Q: What surface does the antibody Fv cover on this target, an acyl carrier protein from Gordonia?

A: It covers a face of the N-terminal helix, the end of a central helix and the acidic loop that follows. All structures and binding effects here are computed, and none is measured.

Q: Here is the target: MEINKSDIRGILDKYGKLTVAAEEVSDDTDLFTVGLTSHATVNVMLGLEDLYDVEFPEEILKKSTFSSVNSLASALSTLVAAGV

And the starting Fv: VH: QVQLQQSDAELVKPGASVKISCKASGYTSPLRSVHWVKQKPEQGLEWIGYIEPRADEIKYNEKFKGKATLTADKSSSTAYMQLNSLTSEDSAVYFCKMGARSYWGQGTTLTVSS VL: DIVMTQSQKFMSTSLGNRVSVTCKASQNILSAVAWFQQKPGQSPKTLIYSASNRYSGVPDRFTGSGSGTDFTLTINNVQSEDLAEYFCQQVYDQPRTFGGGTKLEIK

Structure prediction before any mutation:
């Protein structure tokens, strides 16, 4: 399964409280520099868990996992593959 | 292998309260999100709400605020739903569902009759 | 609340046929749809998540498709054990809402 980054951006727009539209954020831009807070990260995590039907384990619940669209896509790809 | 075991069927009178339990077993991690769903015959499924212990977060469908109260006991891996001020409209089968991997409990039938 | 509409309440088919169950969301919900199968007297079983991703152990004759507002569960080569009711659910926004269900009958 491929991770659709457009869906990740949709979740970021819904929960991330970014200062710009997620469509204007590059895949590698540090999301914390464009408004992502620790509180909003929890809501983004929960939205992504619902969308992909996964659970983020505690060992990857860290700032680096949520730092960019690419880091989120990479983490989600791993979690989805482990669910098989 | 994860299993969700719900408490037994209940027959109660109008105005009473009931507390339905949902115990997770076979899980190697802390209790995760638990959703509650109501199903009446011929009326389909309604989402009641969820409790997420990792974020200390509880969310309710507005239709069920004041009717349902969700709690969880992390040490026993058990989620609870209390239903208050019961009426015949509350007669239904209630399911718990653990978030990821979509593990469903077997359902608890609640019958409210005078 | 996001309304999930399954326009067909009943569908009837024969063994081996292909059927499609549709679900329409009242707004764009990305790919945030799950599909459930419920056999009489049983709890629901998840078939599909994220619109198109099959759960492990779900036969590959079940496929999901769609994004945005229009979603489809397709059952190829229908088997007798597929006698069930099928529900879509959006997991995009709260409250999480279900479609009204589609009962599949097999002749």
């Amino acid at each position: 399964m491929e991770i659709n980054k457009s869906d990740i951006r949709g979740i970021l727009d819904k929960y991330g409280k970014l200062t710009v539209a997620a469509e204007e954020v590059s895949d590698d831009t540090d999301l914390f520099t464009v408004g992502l807070t620790s509180h909003a990260t929890v809501n983004v995590m929960l939205g992504l868990e619902d969308l992909y039907d996964v659970e983020f384990p505690e060992e990857i619940l860290k700032k680096s996992t949520f730092s960019s669209v690419n880091s989120l896509a990479s983490a989600l790809s791993t979690l989805v593959a482990a669910g098989v | 292998q994860v299993q969700l075991q719900q408490s037994d069927a209940e027959l109660v009178k109008p105005g009473a309260s009931v507390k339905i339990s949902c115990k997770a077993s076979g899980y190697t991690s802390p209790l995760r999100s638990v959703h509650w769903v109501k199903q009446k015959p011929e009326q389909g499924l309604e989402w009641i709400g969820y409790i997420e212990p990792r974020a200390d977060e509880i969310k309710y469908n507005e239709k069920f605020k004041g009717k349902a109260t969700l709690t969880a006991d992390k040490s026993s891996s058990t989620a609870y739903m209390q239903l208050n001020s019961l009426t015949s409209e509350d007669s239904a089968v209630y399911f718990c569902k653990m978030g990821a991997r979509s593990y469903w409990g077997q359902g608890t039938t609640l019958t409210v009759s005078s | 609340d996001i309304v999930m509409t399954q326009s067909q309440k009943f569908m009837s088919t024969s063994l081996g046929n292909r059927v499609s169950v549709t679900c329409k969301a009242s707004q764009n919900i990305l790919s945030a749809v799950a599909w459930f199968q419920q056999k009489p007297g049983q709890s629901p079983k998840t078939l599909i998540y994220s619109a198109s991703n099959r759960y492990s152990g779900v036969p590959d004759r079940f496929t999901g498709s769609g994004s945005g507002t229009d979603f489809t569960l397709t059952i190829n080569n229908v088997q007798s054990e597929d006698l069930a009711e099928y529900f879509c659910q959006q997991v995009y926004d709260q409250p999480r809402t279900f479609g009204g269900g589609t009962k599949l009958e097999i002749k």

Numbering is sequential along each chain. Antibody residues carry VH or VL, and the rest are the target's. Each design is compared with its parent, the best so far. What does VH Y27S do?

A: VH Tyr27, in CDR-H1, hydrogen-bonds to Glu55. The change is predicted to be harmless. Serine makes no lasting target contact, so that bond appears dispensable. The parent stays.

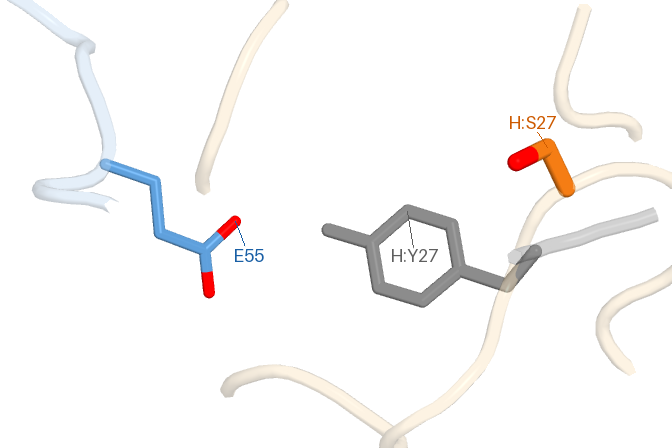
VH Y27S is shown near Glu55, with the old side chain gray, the new one orange and target residues blue. The close-ups each come from a single predicted structure, whose polar contacts are dashed; some don't hold up in repeat predictions, and the text doesn't count them.

Q: What about VL V33L?

A: VL Val33, in CDR-L1, has no steady contact with the target. The design scores level with the parent and is not kept. Leucine does not engage the target either, which probably explains the tie.

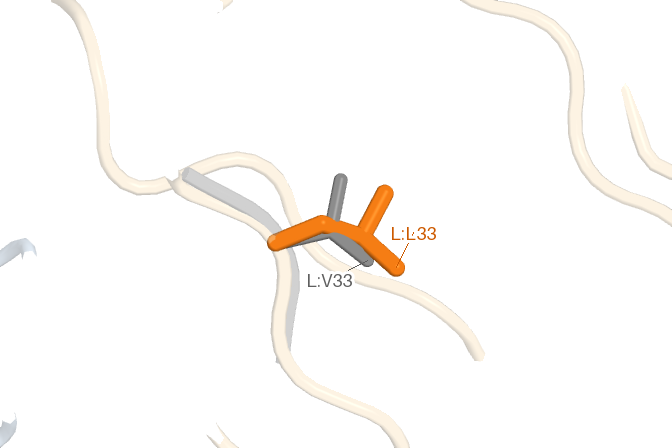
VL V33L is shown with no target residue close enough to draw.

Q: And VL S31G, in the same loop?

A: VL Ser31 hydrogen-bonds to Asp7. Glycine is predicted to impair binding, and is dropped. The complex can no longer be modelled reliably, but losing the hydroxyl and loosening the backbone may both contribute.

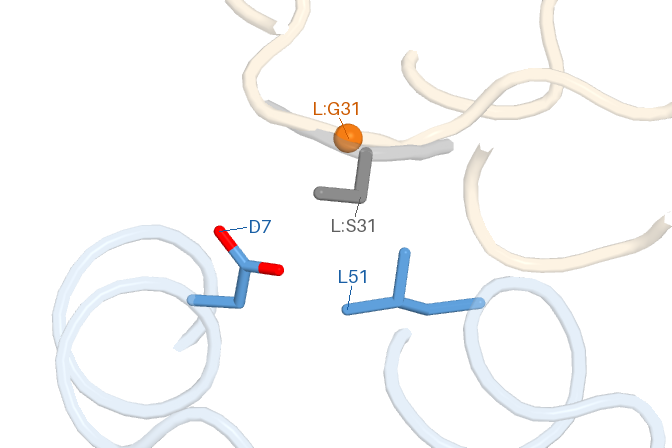
VL S31G is shown with Asp7 and Leu51.

Q: How does VL Y49R fare?

A: VL Tyr49, a framework residue just before CDR-L2, rests against Tyr52 and Asp53. The change is predicted to stabilize the complex, and this design becomes the parent. Arginine still lies against Asp53 and hydrogen-bonds to the backbone of Asp53 and Val80. Its long reach and hydrogen-bond donors likely suit those carbonyls. Other contacts shift too, with VL Ala32 settling against Leu51.

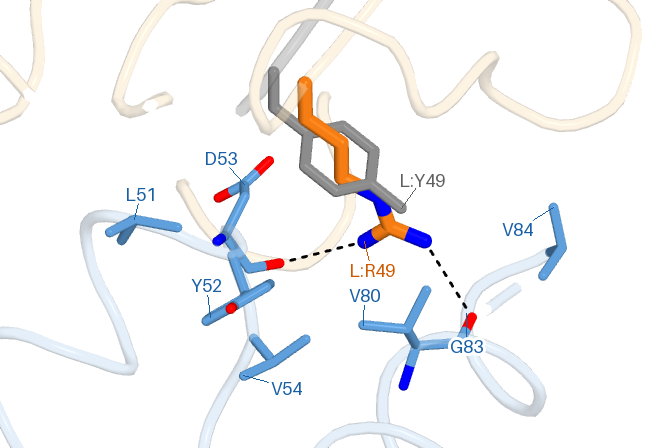
VL Y49R is shown with nearby residues including Tyr52, Asp53 and Val80.

Q: What happens with VH A100V?

A: VH Ala100, in CDR-H3, touches Val54 and Glu55. Predicted binding is about unchanged, so the parent stays. Valine touches only Glu55, and VL Arg49 loses its bond to Val80. The extra bulk seems to be tolerated without adding anything.

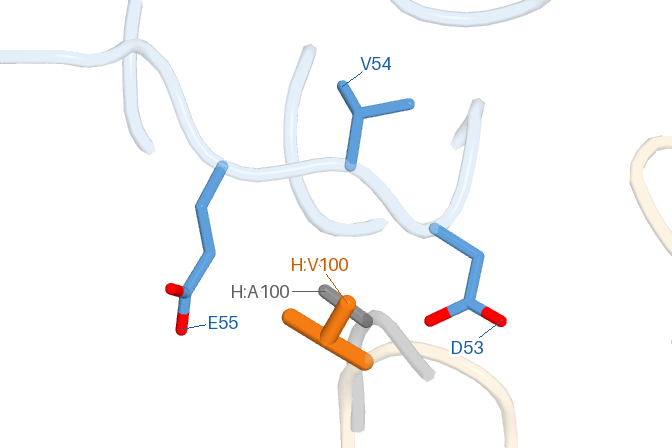
VH A100V is shown with Asp53, Val54 and Glu55.

Q: And VL A32S?

A: VL Ala32, in CDR-L1, sits against Leu51. Serine brings a large predicted loss and is discarded. It only grazes Leu51, suggesting that a polar hydroxyl is a poor substitute for this snug nonpolar contact.

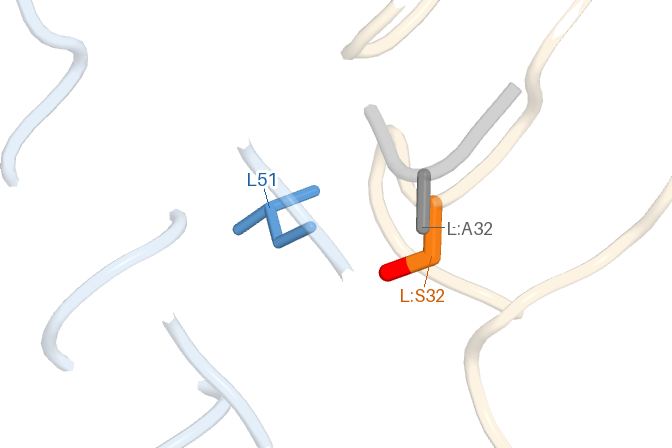
VL A32S is shown beside Leu51.

Q: What does VL S50M do?

A: VL Ser50, in CDR-L2, hydrogen-bonds to the Leu51 backbone and leans on Tyr52. This design scores far below the parent and is set aside. No dependable binding arrangement emerges. Methionine may be too long for a position so close to the target's backbone.

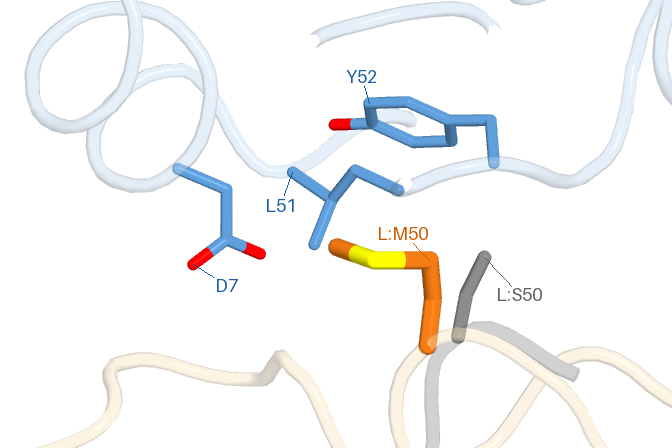
VL S50M is shown with Asp7, Leu51 and Tyr52.

Q: How about VL L30Q?

A: VL Leu30, in CDR-L1, nestles among Asp7, Gly10, Ile11 and Leu51. Glutamine is predicted to destabilize the complex severely, so leucine stays. The Fv's placement becomes uncertain. Gly10 probably leaves a hollow on the helix, lined by nonpolar neighbours, where an amide would struggle to find partners.

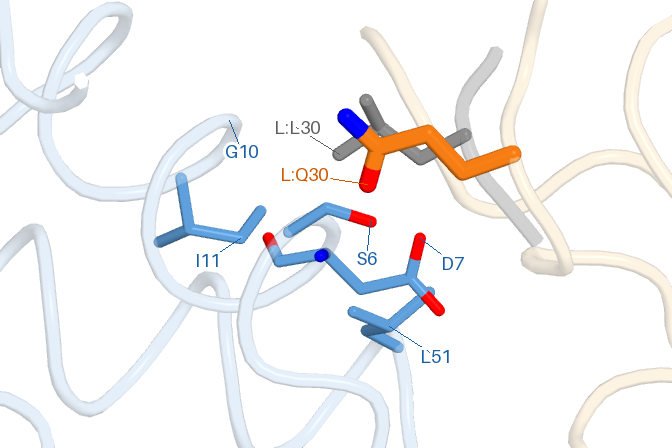
VL L30Q is shown with residues including Asp7, Gly10, Ile11 and Leu51.

Q: What comes of VH G99R?

A: VH Gly99, in CDR-H3, only brushes Asp53. The predicted gain is large, making this the new parent. Arginine forms salt bridges with Glu49 and Asp50 and lies along Val54 and Glu55. It likely fills space that glycine leaves empty while bringing positive charge into an acidic cluster.

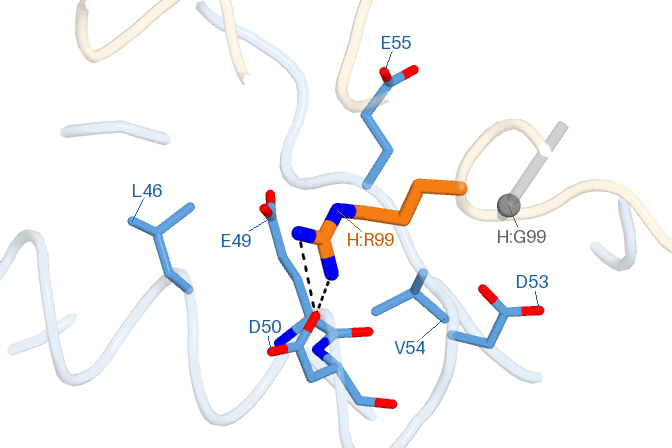
VH G99R is shown with residues including Glu49, Asp50, Val54 and Glu55.

Q: And VH A100Y, next door?

A: In this parent, VH Ala100 touches Val54 and hydrogen-bonds through its backbone to Asp53. Tyrosine is predicted to be harmful and is not kept. It preserves both contacts and reaches the target's C-terminal end, hydrogen-bonding to the backbone of Leu79 and Gly83. These contacts do not explain the loss, though accommodating the ring may carry a cost.

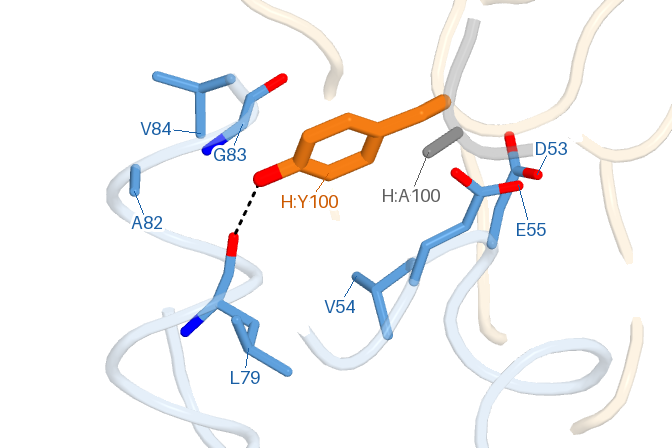
VH A100Y is shown with residues including Asp53, Val54, Leu79 and Gly83.

Q: What about VL A32L?

A: VL Ala32 still rests on Leu51. Leucine is predicted to impair binding greatly, and the parent stays. The modelled complex is too uncertain to assign contacts. Taken with the serine result, this suggests a tight spot that needs a side chain both small and nonpolar.

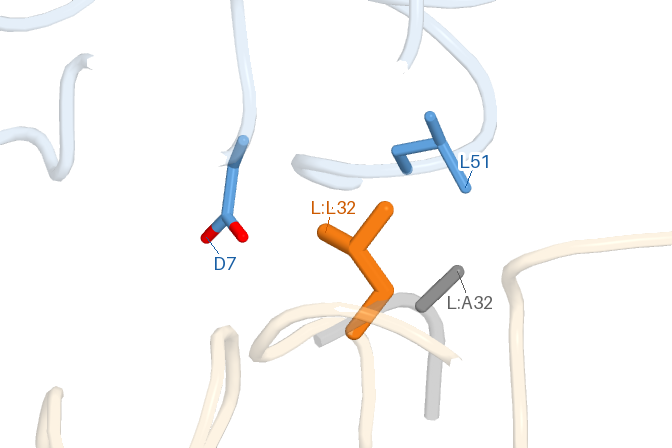
VL A32L is shown with Asp7 and Leu51.

Q: How do VH R54E and VH A100K fare together?

A: VH Arg54, in CDR-H2, forms a salt bridge with Glu49, while VH Ala100 contacts Asp53 and Val54. The pair scores below the parent and is dropped. The glutamate finds no steady partner, and the lysine keeps the backbone bond to Asp53 but touches Glu55 instead of Val54. VH Arg99 also loses its bridge to Glu49. Reversing a charge beside an acidic patch is a plausible cause, but the two effects cannot be separated.

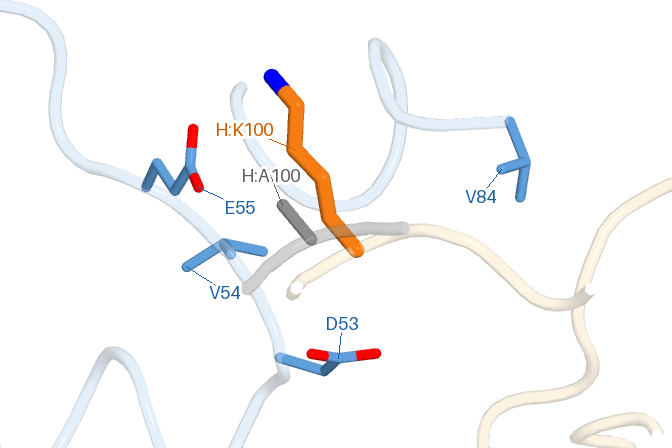
VH A100K is shown with Asp53, Val54, Glu55 and Val84.

Q: And VH E52D with VH I58T?

A: Both are in CDR-H2. VH Glu52 sits near the like-charged Glu49, and VH Ile58 makes no steady target contact. Together the changes are predicted to improve binding, and both pass into the new parent. The aspartate lies near Glu55, still a like charge, and the threonine stays off the target. VH Arg54 gains a salt bridge to Glu55 as VH Arg32 loses one. The shorter acid may let the loop settle more favorably, but neither change can be credited alone.

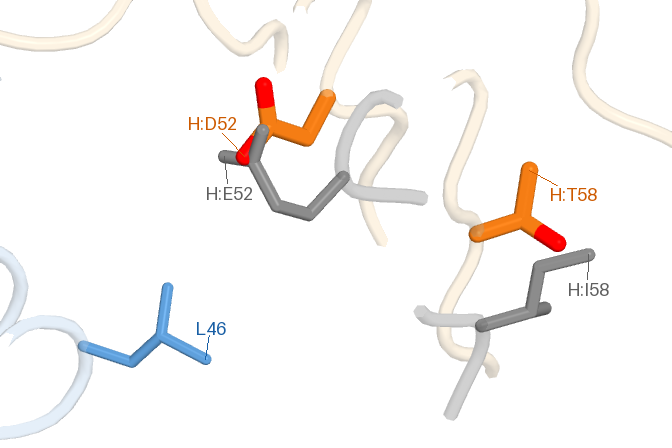
VH E52D and VH I58T are shown with Leu46.

Q: What does VL L30Y do?

A: VL Leu30 now contacts Gly10, Ile11 and Leu51. The change gives a predicted loss, so the parent stays. Tyrosine lies on Asp7 and Gly10, giving up Ile11 and Leu51. Its flat ring probably cannot enter the nonpolar hollow as branched leucine does.

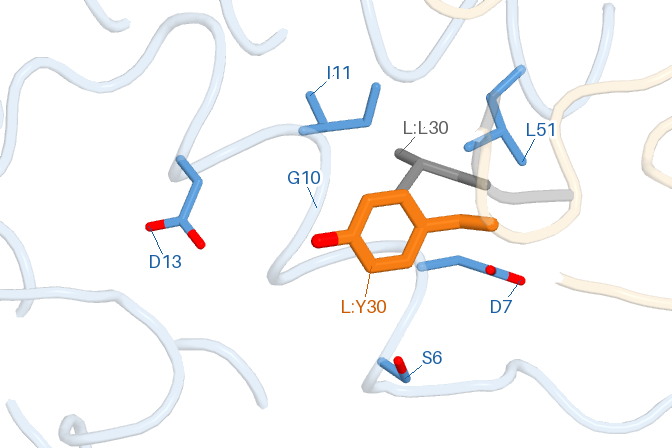
VL L30Y is shown with residues including Asp7, Gly10, Ile11 and Leu51.

Q: How about VH R99Y?

A: VH Arg99 bridges to Glu49 and Asp50 and runs along Asp53, Val54 and Glu55. Tyrosine is predicted to destabilize the complex strongly and is discarded. It touches and hydrogen-bonds to Asp50 alone, and VH Arg54 loses its bridge to Glu49. A neutral ring apparently cannot replace positive charge here.

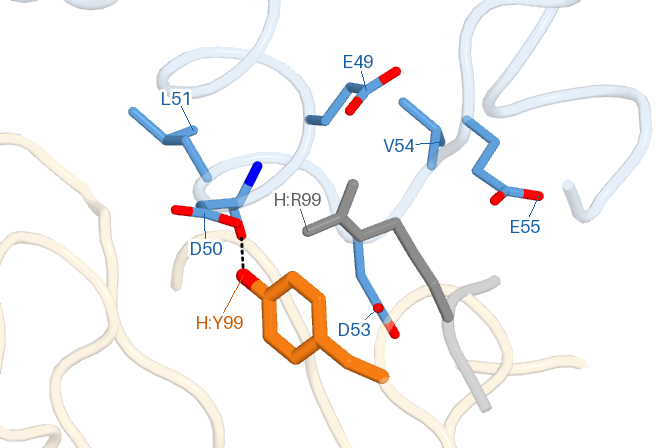
VH R99Y is shown with residues including Glu49, Asp50, Asp53 and Glu55.

Q: What happens with VH R32Q plus VH R99K?

A: VH Arg32, in CDR-H1, touches Glu55 and Val84, and VH Arg99 spans the acidic cluster. The pair is predicted to be harmful, so both arginines stay. Glutamine keeps only Glu55. Lysine retains Glu49, Val54 and Glu55, but loses Asp53 and the bridge to Asp50. Arginine's broader charged group may hold two acids more easily, though the loss could come from either change.

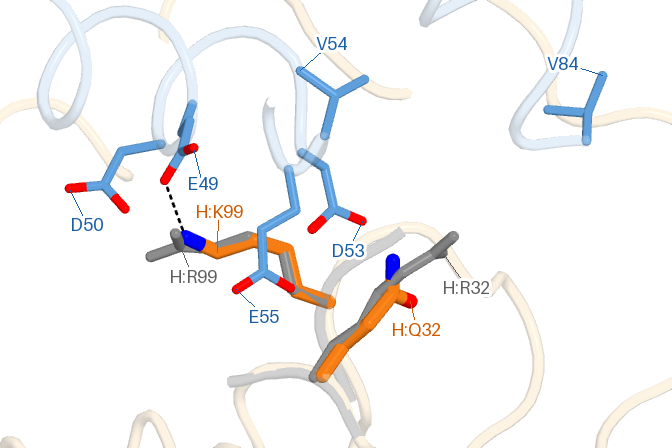
VH R32Q and VH R99K are shown with residues including Glu49, Asp50, Glu55 and Val84.

Q: And VL S50V?

A: VL Ser50 touches Leu51 and Tyr52, with a backbone-to-backbone hydrogen bond to Leu51. Valine is predicted to make little difference and is not adopted. It touches both residues and Met1, but the hydrogen bond is gone. Nonpolar contact may offset that, and compact valine seems to fit where methionine does not.

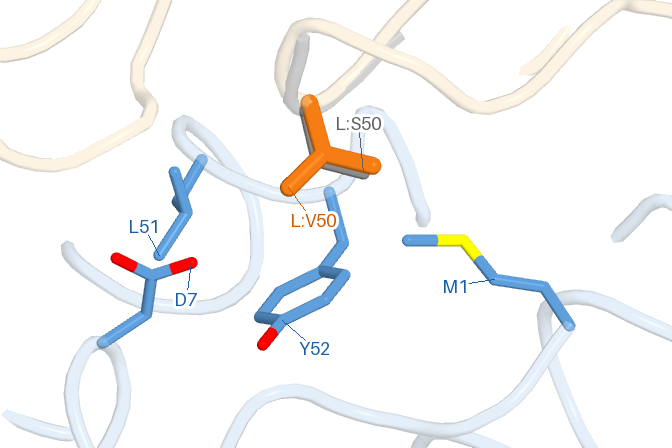
VL S50V is shown with Met1, Asp7, Leu51 and Tyr52.

Q: Which design is best overall?

A: The one carrying VL Y49R with VH G99R, E52D and I58T. It scores far above the start, and its interface is predicted with confidence.

Its sequence is: VH: QVQLQQSDAELVKPGASVKISCKASGYTSPLRSVHWVKQKPEQGLEWIGYIDPRADETKYNEKFKGKATLTADKSSSTAYMQLNSLTSEDSAVYFCKMRARSYWGQGTTLTVSS VL: DIVMTQSQKFMSTSLGNRVSVTCKASQNILSAVAWFQQKPGQSPKTLIRSASNRYSGVPDRFTGSGSGTDFTLTINNVQSEDLAEYFCQQVYDQPRTFGGGTKLEIK

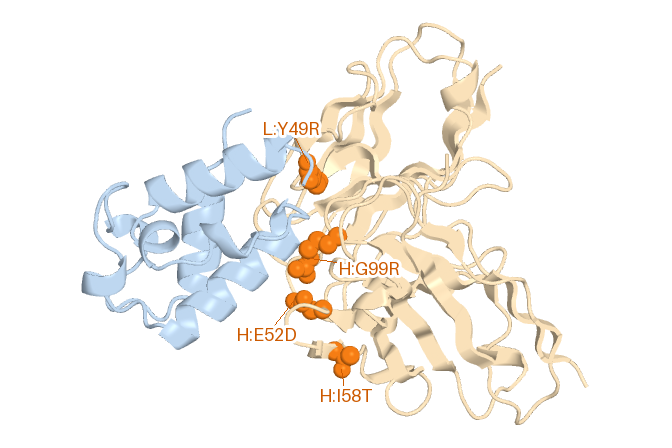
The final complex is shown with the target pale blue, the binder pale orange and side chains that differ from the start as orange spheres.

Q: What does this target want from a binder?

A: The predictions favor positive charge over the acidic stretch from Glu49 to Glu55. Arginine at VH 99 pairs with Glu49 and Asp50, supported by VH Arg54 at Glu49 and Glu55, VH Lys97 at Asp53 and VL Arg96 at Asp50. Arginine also suits VL 49, where it reaches the backbone of Asp53 and Val80. Aspartate at VH 52 and threonine at VH 58 are favored as a pair.

Around Ile11 and Leu51, they favor a close nonpolar fit, with leucine at VL 30 and alanine at VL 32, while serine at VL 31 bonds to Asp7. VL 50 and VH 100 do best with compact side chains, and both tolerate valine.

They disfavor polar or oversized replacements at VL 30 and VL 32, glycine at VL 31, methionine at VL 50, tyrosine at VH 100 and, especially, trading the charge at VH 99 for a neutral ring.